Engineer: The target is a PPOX class F420-dependent oxidoreductase from Actinomycetota. Numbering runs sequentially along each chain, not by an antibody scheme.

Target sequence: MTLPQGLLELLTQPSPCYIATTMPDGSPQLTQTWVDTDGEHVLINTMQGFQKIKNIHRDPRVALNISDPSNPSRYFSVRGRVVDITTDGAVDHIEKLAQRYLGTPYPWYGGRDQVRLLLTIEADRIGGMG

Starting nanobody: EVQLVESGGGVVQPGGSLRLSCAASGFIYIIGTMYWYRQAAGIERELIASIRVSGSTNYADSVKGRFTISRDNSENTMYLQMNSLRAEDTGLYYCVKAKRYTRAEKPSPGDAHWGQGTLVTVSS

Computed backbone of the complex, before any changes:
């Protein structure tokens, strides 16, 4: 679906973001993540091996909260599906996000031999206090 | 270090059936749009089936009603069930995934992961 302009604005700032995925038993797992957009989709970067990737591989349905870094009462709630997982361009992307969120190169918290994954998320429903 | 591996090809009589598998490994996930292509001798590769994350499928007219694409995310494996095989179905069958997400009908040729292919021969 088309992303509202207010959400597009937050997706290009260092906005706090939480992503929910579905565990094997159907219960939710909620984790913090950095967020981006290509203008049509929500983009997430993460590491191979995390539980959230295992969850998404089994069940691509996700939910996100993206909040305004200047106004914590302003946020968007997104329900959607992961429509692609790729390593292509994922290292350059996490470096871009590190510049946005930290103002530095990515510190490689899990070591430089980690595998970065770029997730493309199609939004199905958008809500929140935007 | 092959990341998309097709199997299940072989020699079959006209009217027969085969089931092809495409196992994805390494850091390739089958989440996304997946494709089957085939190539007969002396002909360009032909897109014959695709499946989107939604489960929506598309088929070339030459195989519609006879072939079924499917996938199993838990096995990281895509399938092509081929029924009512004909001599013109003979060829090398490729599993394909675009390197990046796109809404385009076909992946750009240089911007996709291709398997090595599995040979299907339909002969009497």
């Amino acid at each position: 679906m088309t992303l509202p302009q207010g959400l597009l604005e937050l997706l290009t700032q260092p906005s706090p973001c939480y992503i929910a995925t579905t565990m094997p038993d159907g219960s939710p797992q909620l984790t913090q993540t950095w967020v981006d957009t290509d203008g049509e989709h929500v983009l997430i970067n993460t590491m191979q091996g995390f539980q959230k990737i295992k969850n998404i591989h089994r069940d691509p349905r996700v939910a996100l909260n993206i909040s305004d870094p200047s106004n914590p009462s302003r946020y968007f709630s997104v329900r959607g599906r992961v429509v692609d997982i790729t390593t292509d361009g994922a290292v350059d992307h996490i470096e871009k996000l590190a510049q946005r969120y930290l103002g530095t190169p990515y510190p490689w918290y899990g070591g430089r031999d980690q595998v970065r994954l770029l997730l493309t998320i199609e939004a199905d429903r958008i809500g929140g206090m935007g | 270090e092959v990341q998309l591996v097709e199997s299940g090809g072989g020699v079959v009589q006209p009217g027969g059936s085969l089931r092809l598998s495409c196992a994805a490994s390494g850091f390739i996930y089958i989440i996304g749009t997946m494709y089957w292509y085939r190539q007969a001798a002396g002909i360009e590769r032909e897109l014959i089936a695709s499946i989107r994350v939604s489960g929506s499928t598309n088929y070339a007219d030459s195989v519609k009603g006879r072939f079924t694409i499917s996938r199993d995310n838990s096995e990281n494996t895509m399938y092509l069930q081929m029924n009512s095989l004909r001599a013109e179905d003979t060829g090398l069958y490729y599993c394909v995934k675009a390197k990046r997400y796109t809404r385009a009908e076909k992946p750009s040729p240089g911007d996709a992961h291709w398997g090595q292919g599995t040979l299907v021969t339909v002969s009497s």

Analyst: Nothing here is measured in a lab: structures are computed, and each effect reflects how a prediction model rates the interface.

Engineer: What does Y29Q/V53I/R103M do to the starting nanobody?

Analyst: It is predicted to destabilize the complex. Originally, binder Tyr29 in CDR1 hydrogen-bonds to target Gln48 and rests against Ile53, His57, Ile85 and Leu117. Binder Val53 in CDR2 touches target Val83, and binder Arg103 in CDR3 forms a salt bridge with target Glu40. The mutant has no reliable pose, and the three effects cannot be separated.

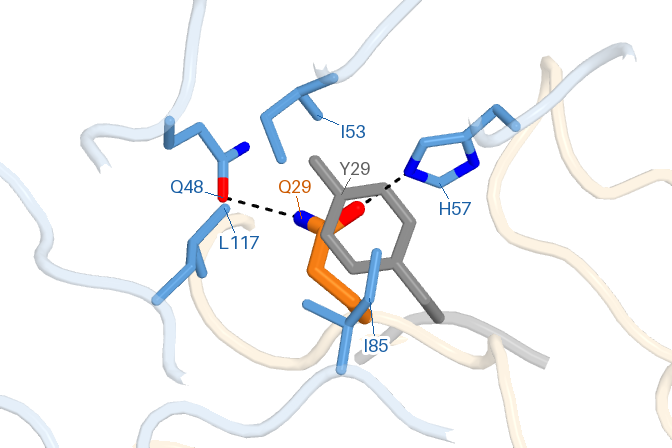
Y29Q, with the old side chain in gray, the new one in orange, and target Gln48, Ile53, His57, Ile85 and Leu117 in blue. Throughout, dashed lines are the polar contacts of just the one model drawn; some don't hold up in repeat predictions, and the text doesn't count them.

Engineer: What about I31P, in CDR1?

Analyst: The prediction is strong destabilization. Binder Ile31 lies on a largely nonpolar patch of target Ile56, His57, Val82, Val83 and Ile85. With proline, the binder's placement is uncertain. Its ring restricts the backbone and reaches less far, which probably spoils the fit.

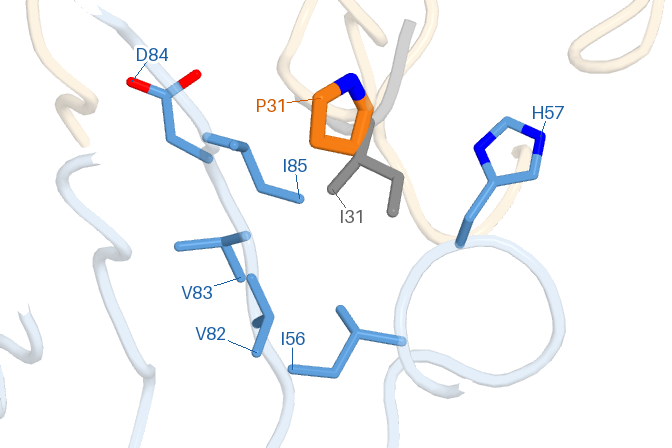
I31P beside target Ile56, His57, Val82, Val83 and Ile85.

Engineer: And Y29T alone?

Analyst: That is predicted to destabilize the complex. No dependable pose emerges, but threonine, despite its hydroxyl, seems too short to reach target Gln48 while covering Ile53, Ile85 and Leu117 as the tyrosine does.

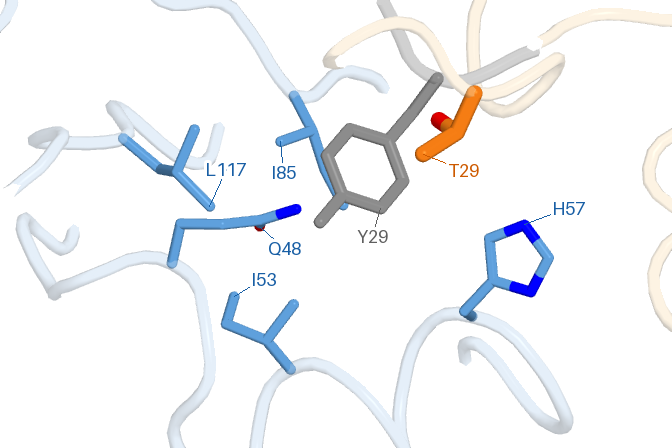
Y29T among target Gln48, Ile53, His57, Ile85 and Leu117.

Engineer: How does G32V fare?

Analyst: Destabilization is predicted. Binder Gly32 in CDR1 only grazes target Val83 and Asp84. A branched side chain may crowd that spot or strain the loop, though the new contacts are unresolved.

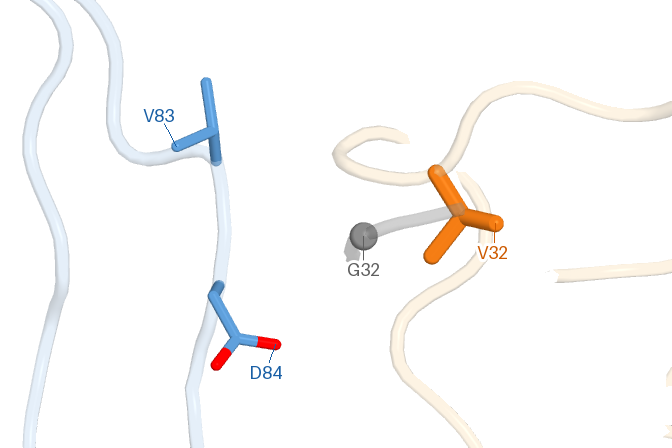
G32V next to target Val83 and Asp84.

Engineer: What happens with V53M/R100S/R103Y?

Analyst: Together they are predicted to destabilize the complex greatly. The binder gives up the CDR3 arginines that pair with target Asp88 and Glu40, while a longer side chain replaces the valine against target Val83. Lost charge pairing is a plausible cause, but there is no trustworthy pose, and no replacement is isolated.

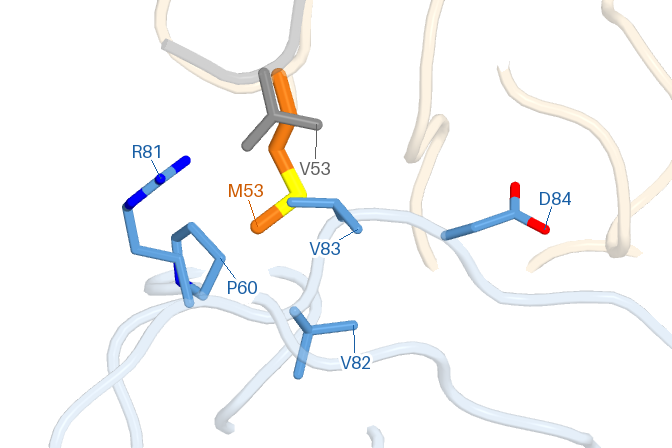
V53M laid onto the earlier design's pose, near target Pro60, Arg81, Val82, Val83 and Asp84.

Engineer: What does Y101T do in CDR3?

Analyst: It is predicted to destabilize the complex severely. Binder Tyr101 lies against target His41, Val83, Asp84 and Thr120, with a backbone hydrogen bond to Asp84. The mutant cannot be placed with confidence; threonine presumably covers too little of the surface that the broad ring spans.

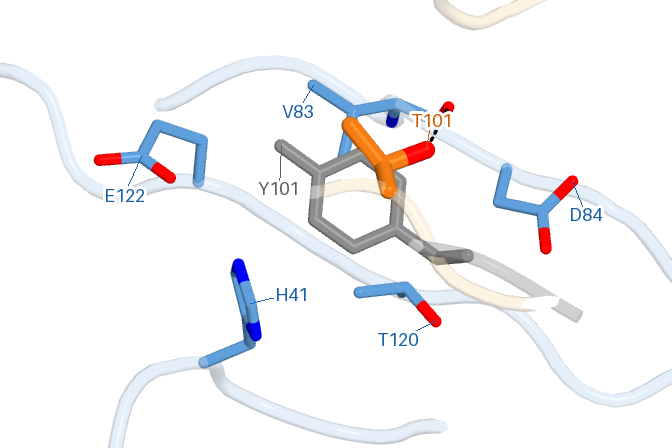
Y101T with target His41, Val83, Asp84, Thr120 and Glu122.

Engineer: And G32Y?

Analyst: A large destabilization is predicted. Glycine's light touch on target Val83 and Asp84 gives way to an uncertain pose. Since valine also does harm, binder position 32 probably has little room or needs glycine's backbone freedom.

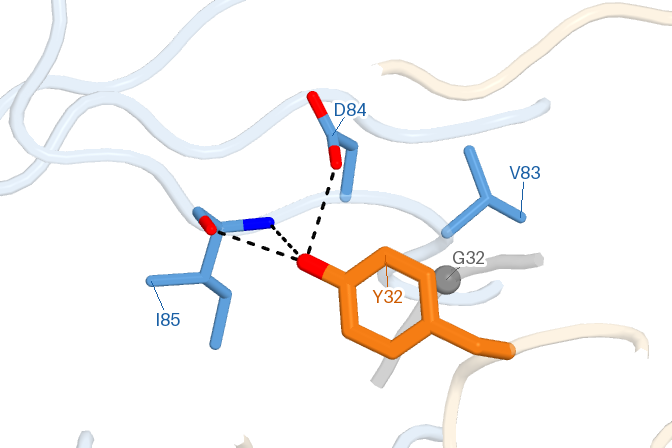
G32Y beside target Val83, Asp84 and Ile85.

Engineer: How about I31L?

Analyst: This replacement is predicted to stabilize the complex, and the mutant becomes the current lead. Binder Leu31 keeps isoleucine's contacts with target Val82 and Ile85, trades Ile56, His57 and Val83 for Pro60, and forms a backbone-to-backbone hydrogen bond with Ile85. Leucine is similarly hydrophobic but branches farther from the backbone, which may let the loop settle against the target strand.

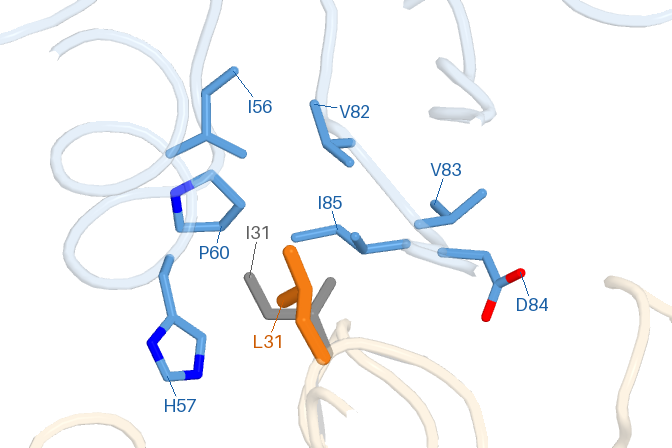
I31L amid target Ile56, His57, Pro60, Val82, Val83 and Ile85.

Engineer: What does K97H do to that lead?

Analyst: It is predicted to destabilize the complex sharply. Binder Lys97 in CDR3 makes a salt bridge with target Asp84 and a hydrogen bond to the Ile85 backbone. Histidine is shorter and mostly neutral, so it likely sustains neither, although no reliable pose shows this.

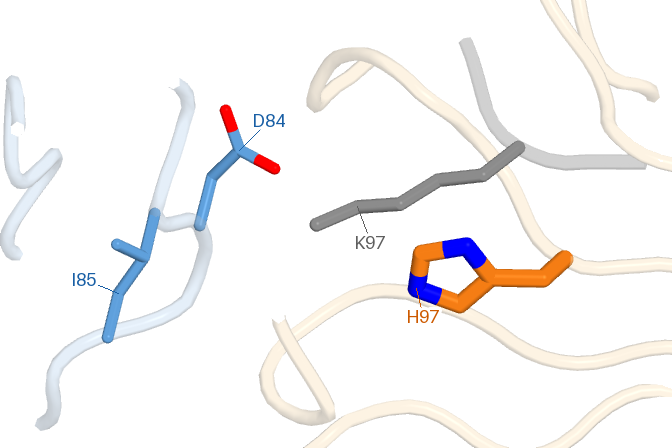
K97H near target Asp84 and Ile85.

Engineer: And I30L/G32K/R103F?

Analyst: Strong destabilization is predicted. In the current lead, binder Ile30 only brushes target His57, whereas binder Arg103 pairs with target Glu40 and Glu122 and hydrogen-bonds to His41. Phenylalanine cannot supply those polar interactions, and lysine adds bulk at the binder's sensitive position 32. Either could matter, but the mutant's arrangement is unclear.

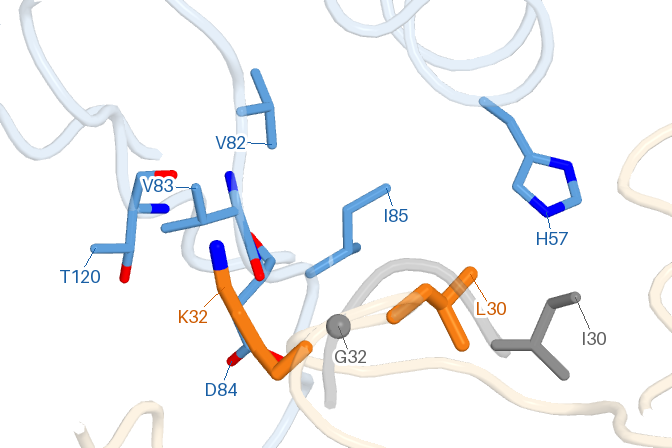
I30L/G32K laid onto the earlier design's pose, with target His57, Val82, Val83, Asp84, Ile85 and Thr120.

Engineer: What about S56R, in CDR2?

Analyst: It is predicted to stabilize the complex, so it joins I31L in the current lead. Neither serine nor arginine touches the target consistently. Elsewhere, binder Phe27 and Tyr29 gain backbone hydrogen bonds to target Gln48, and the tyrosine meets target Lys54. Meanwhile, Tyr29 loses its earlier hydrogen bond, and Phe27 its packing against target Gln48 and Val115. These shifts do not clearly explain the gain.

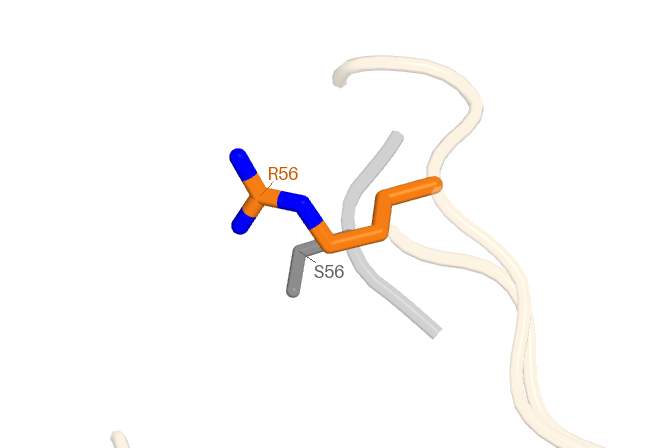
S56R, with no target residue close enough to be drawn.

Engineer: How does Y29K fare?

Analyst: The complex is predicted to be heavily destabilized. Binder Tyr29 in this lead rests on target Ile53, Lys54 and His57, with backbone hydrogen bonds to Gln48 and His57. The mutant has no convincing pose. Repulsion from target Lys54 may contribute, but the missing ring is what this shares with the glutamine and threonine mutants.

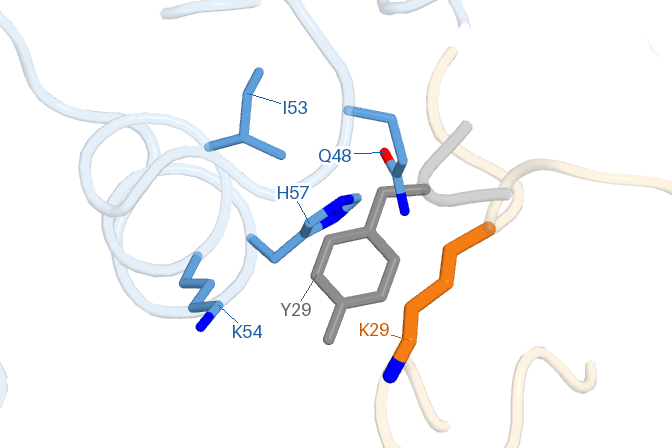
Y29K alongside target Gln48, Ile53, Lys54 and His57.

Engineer: And Y101R?

Analyst: That is predicted to destabilize the complex strongly too. The binder's tyrosine covers target His41, Val83, Asp84 and Thr120, while arginine's contacts cannot be established. Acidic neighbors might seem to invite a positive charge, but this result and Y101T suggest that the site prefers an aromatic ring.

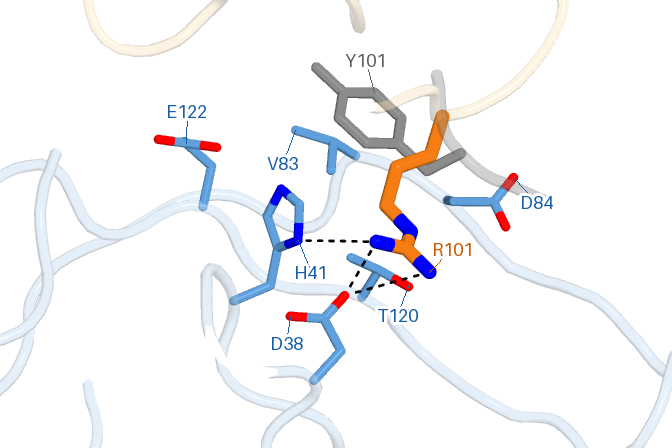
Y101R with target Asp38, His41, Val83, Asp84, Thr120 and Glu122.

Engineer: What comes of I28F/P109E/G110S?

Analyst: Stabilization is predicted, and all three enter the current lead. Binder Ile28 in CDR1 skims target Gln48, Thr87 and Leu117, while Phe28 makes no lasting contact. Nor do CDR3 positions 109 and 110, before or after. Binder Phe27 regains its packing on target Gln48 and Val115, and binder Tyr29 its original hydrogen bond, replacing the contacts gained with S56R. An indirect effect on loop shape is possible, but no single replacement can be credited.

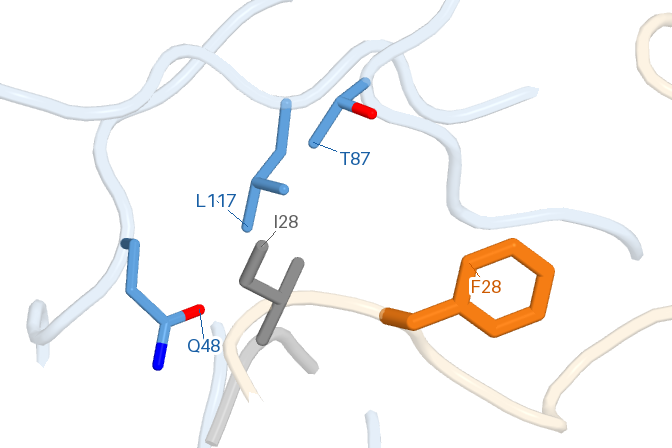
I28F near target Gln48, Thr87 and Leu117.

Engineer: How about F27P/Y29A/L31I?

Analyst: This mutant is predicted to destabilize the complex greatly. It removes the binder's Phe27 ring from target Gln48 and Val115, removes the Tyr29 ring from the patch around target Ile53, and reverses the leucine replacement beside target Ile85. No credible pose remains. Lost aromatic packing is a likely cause, though each replacement's share is unknown.

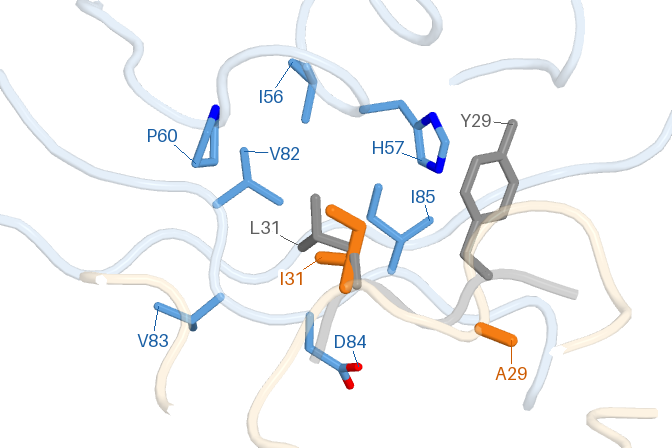
Y29A/L31I with target Ile56, His57, Pro60, Val82, Asp84 and Ile85.

Engineer: And L31I/R56S/K106R?

Analyst: It is predicted to destabilize the complex. Binder Leu31 in the current lead touches target Ile56, His57, Val82, Asp84 and Ile85; isoleucine retains only His57 and Ile85. The backbone hydrogen bond to Ile85 survives, so it does not require leucine. Binder Val53 also loses target Pro60, while binder positions 56 and 106 have no stable contact either way. The outcome fits the undoing of two earlier gains, though K106R in CDR3 may contribute.

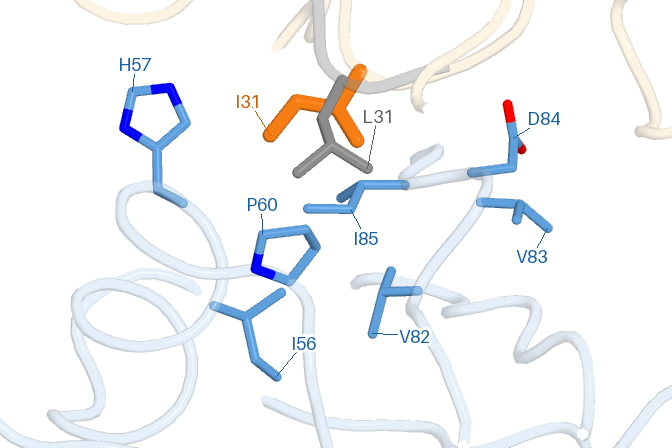
L31I amid target Ile56, His57, Pro60, Val82, Asp84 and Ile85.

Engineer: What does V53G/K99T/Y101F do?

Analyst: A large destabilization is predicted. Binder Val53 rests on target Pro60 and Val83, whereas glycine scarcely reaches Val83. In CDR3, Thr99 keeps lysine's contact with target Asp88 and adds a backbone hydrogen bond to Thr86, and binder Phe101 keeps tyrosine's packing partners. Binder Leu31 loses target His57 and Asp84. Looser packing may be responsible, but the missing lysine charge or tyrosine hydroxyl could also matter.

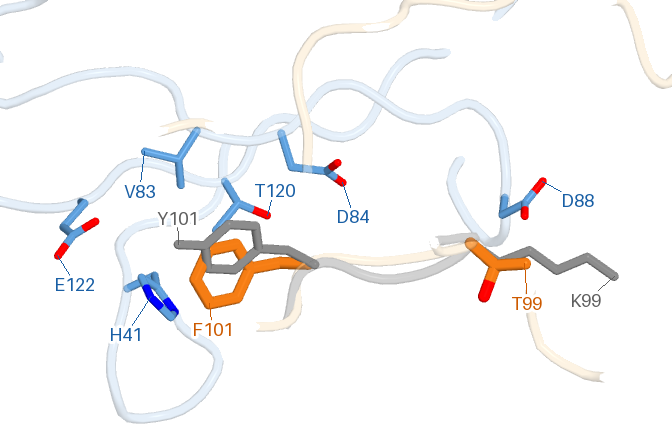
K99T/Y101F with target His41, Val83, Asp84, Asp88, Thr120 and Glu122.

Engineer: Which design comes out best overall?

Analyst: The one carrying I28F/I31L/S56R/P109E/G110S. It is predicted to stabilize the complex greatly relative to the start, with a confidently modelled interface.

Final sequence: EVQLVESGGGVVQPGGSLRLSCAASGFFYILGTMYWYRQAAGIERELIASIRVSGRTNYADSVKGRFTISRDNSENTMYLQMNSLRAEDTGLYYCVKAKRYTRAEKPSESDAHWGQGTLVTVSS

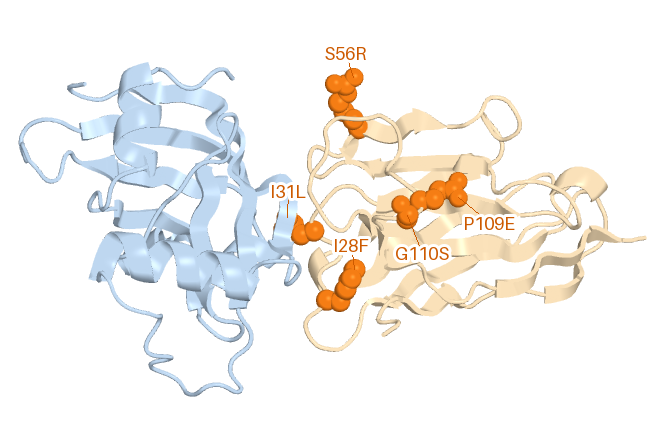
The whole final complex, with the target in pale blue, the binder in pale orange and side chains that differ from the start as orange spheres.

Engineer: So what does this target want from a binder?

Analyst: The predictions favor nonpolar coverage of the target's Val82 to Ile85 strand and the helix bearing Ile53, Ile56 and His57. In the binder's CDR1, that means tyrosine at 29, leucine at 31 and glycine at 32. Binder Phe27 and Val53 extend the packing, and framework Asn73 and Asn76 hydrogen-bond to target His57, though none of these is tested alone.

In CDR3, they favor tyrosine at 101 against target His41 and Thr120, and long, positive side chains facing the acids: binder Lys97 at target Asp84 and, on less direct evidence, binder Arg103 at target Glu40 and Glu122. Binder Lys99 and His113 also meet target Asp88. S56R and the I28F/P109E/G110S set are favored without persistent contacts of their own.

The predictions argue against losing the binder's rings at 29 or 101, putting proline at 31, adding bulk at 32, or removing the positive charges at 97 and, probably, 103.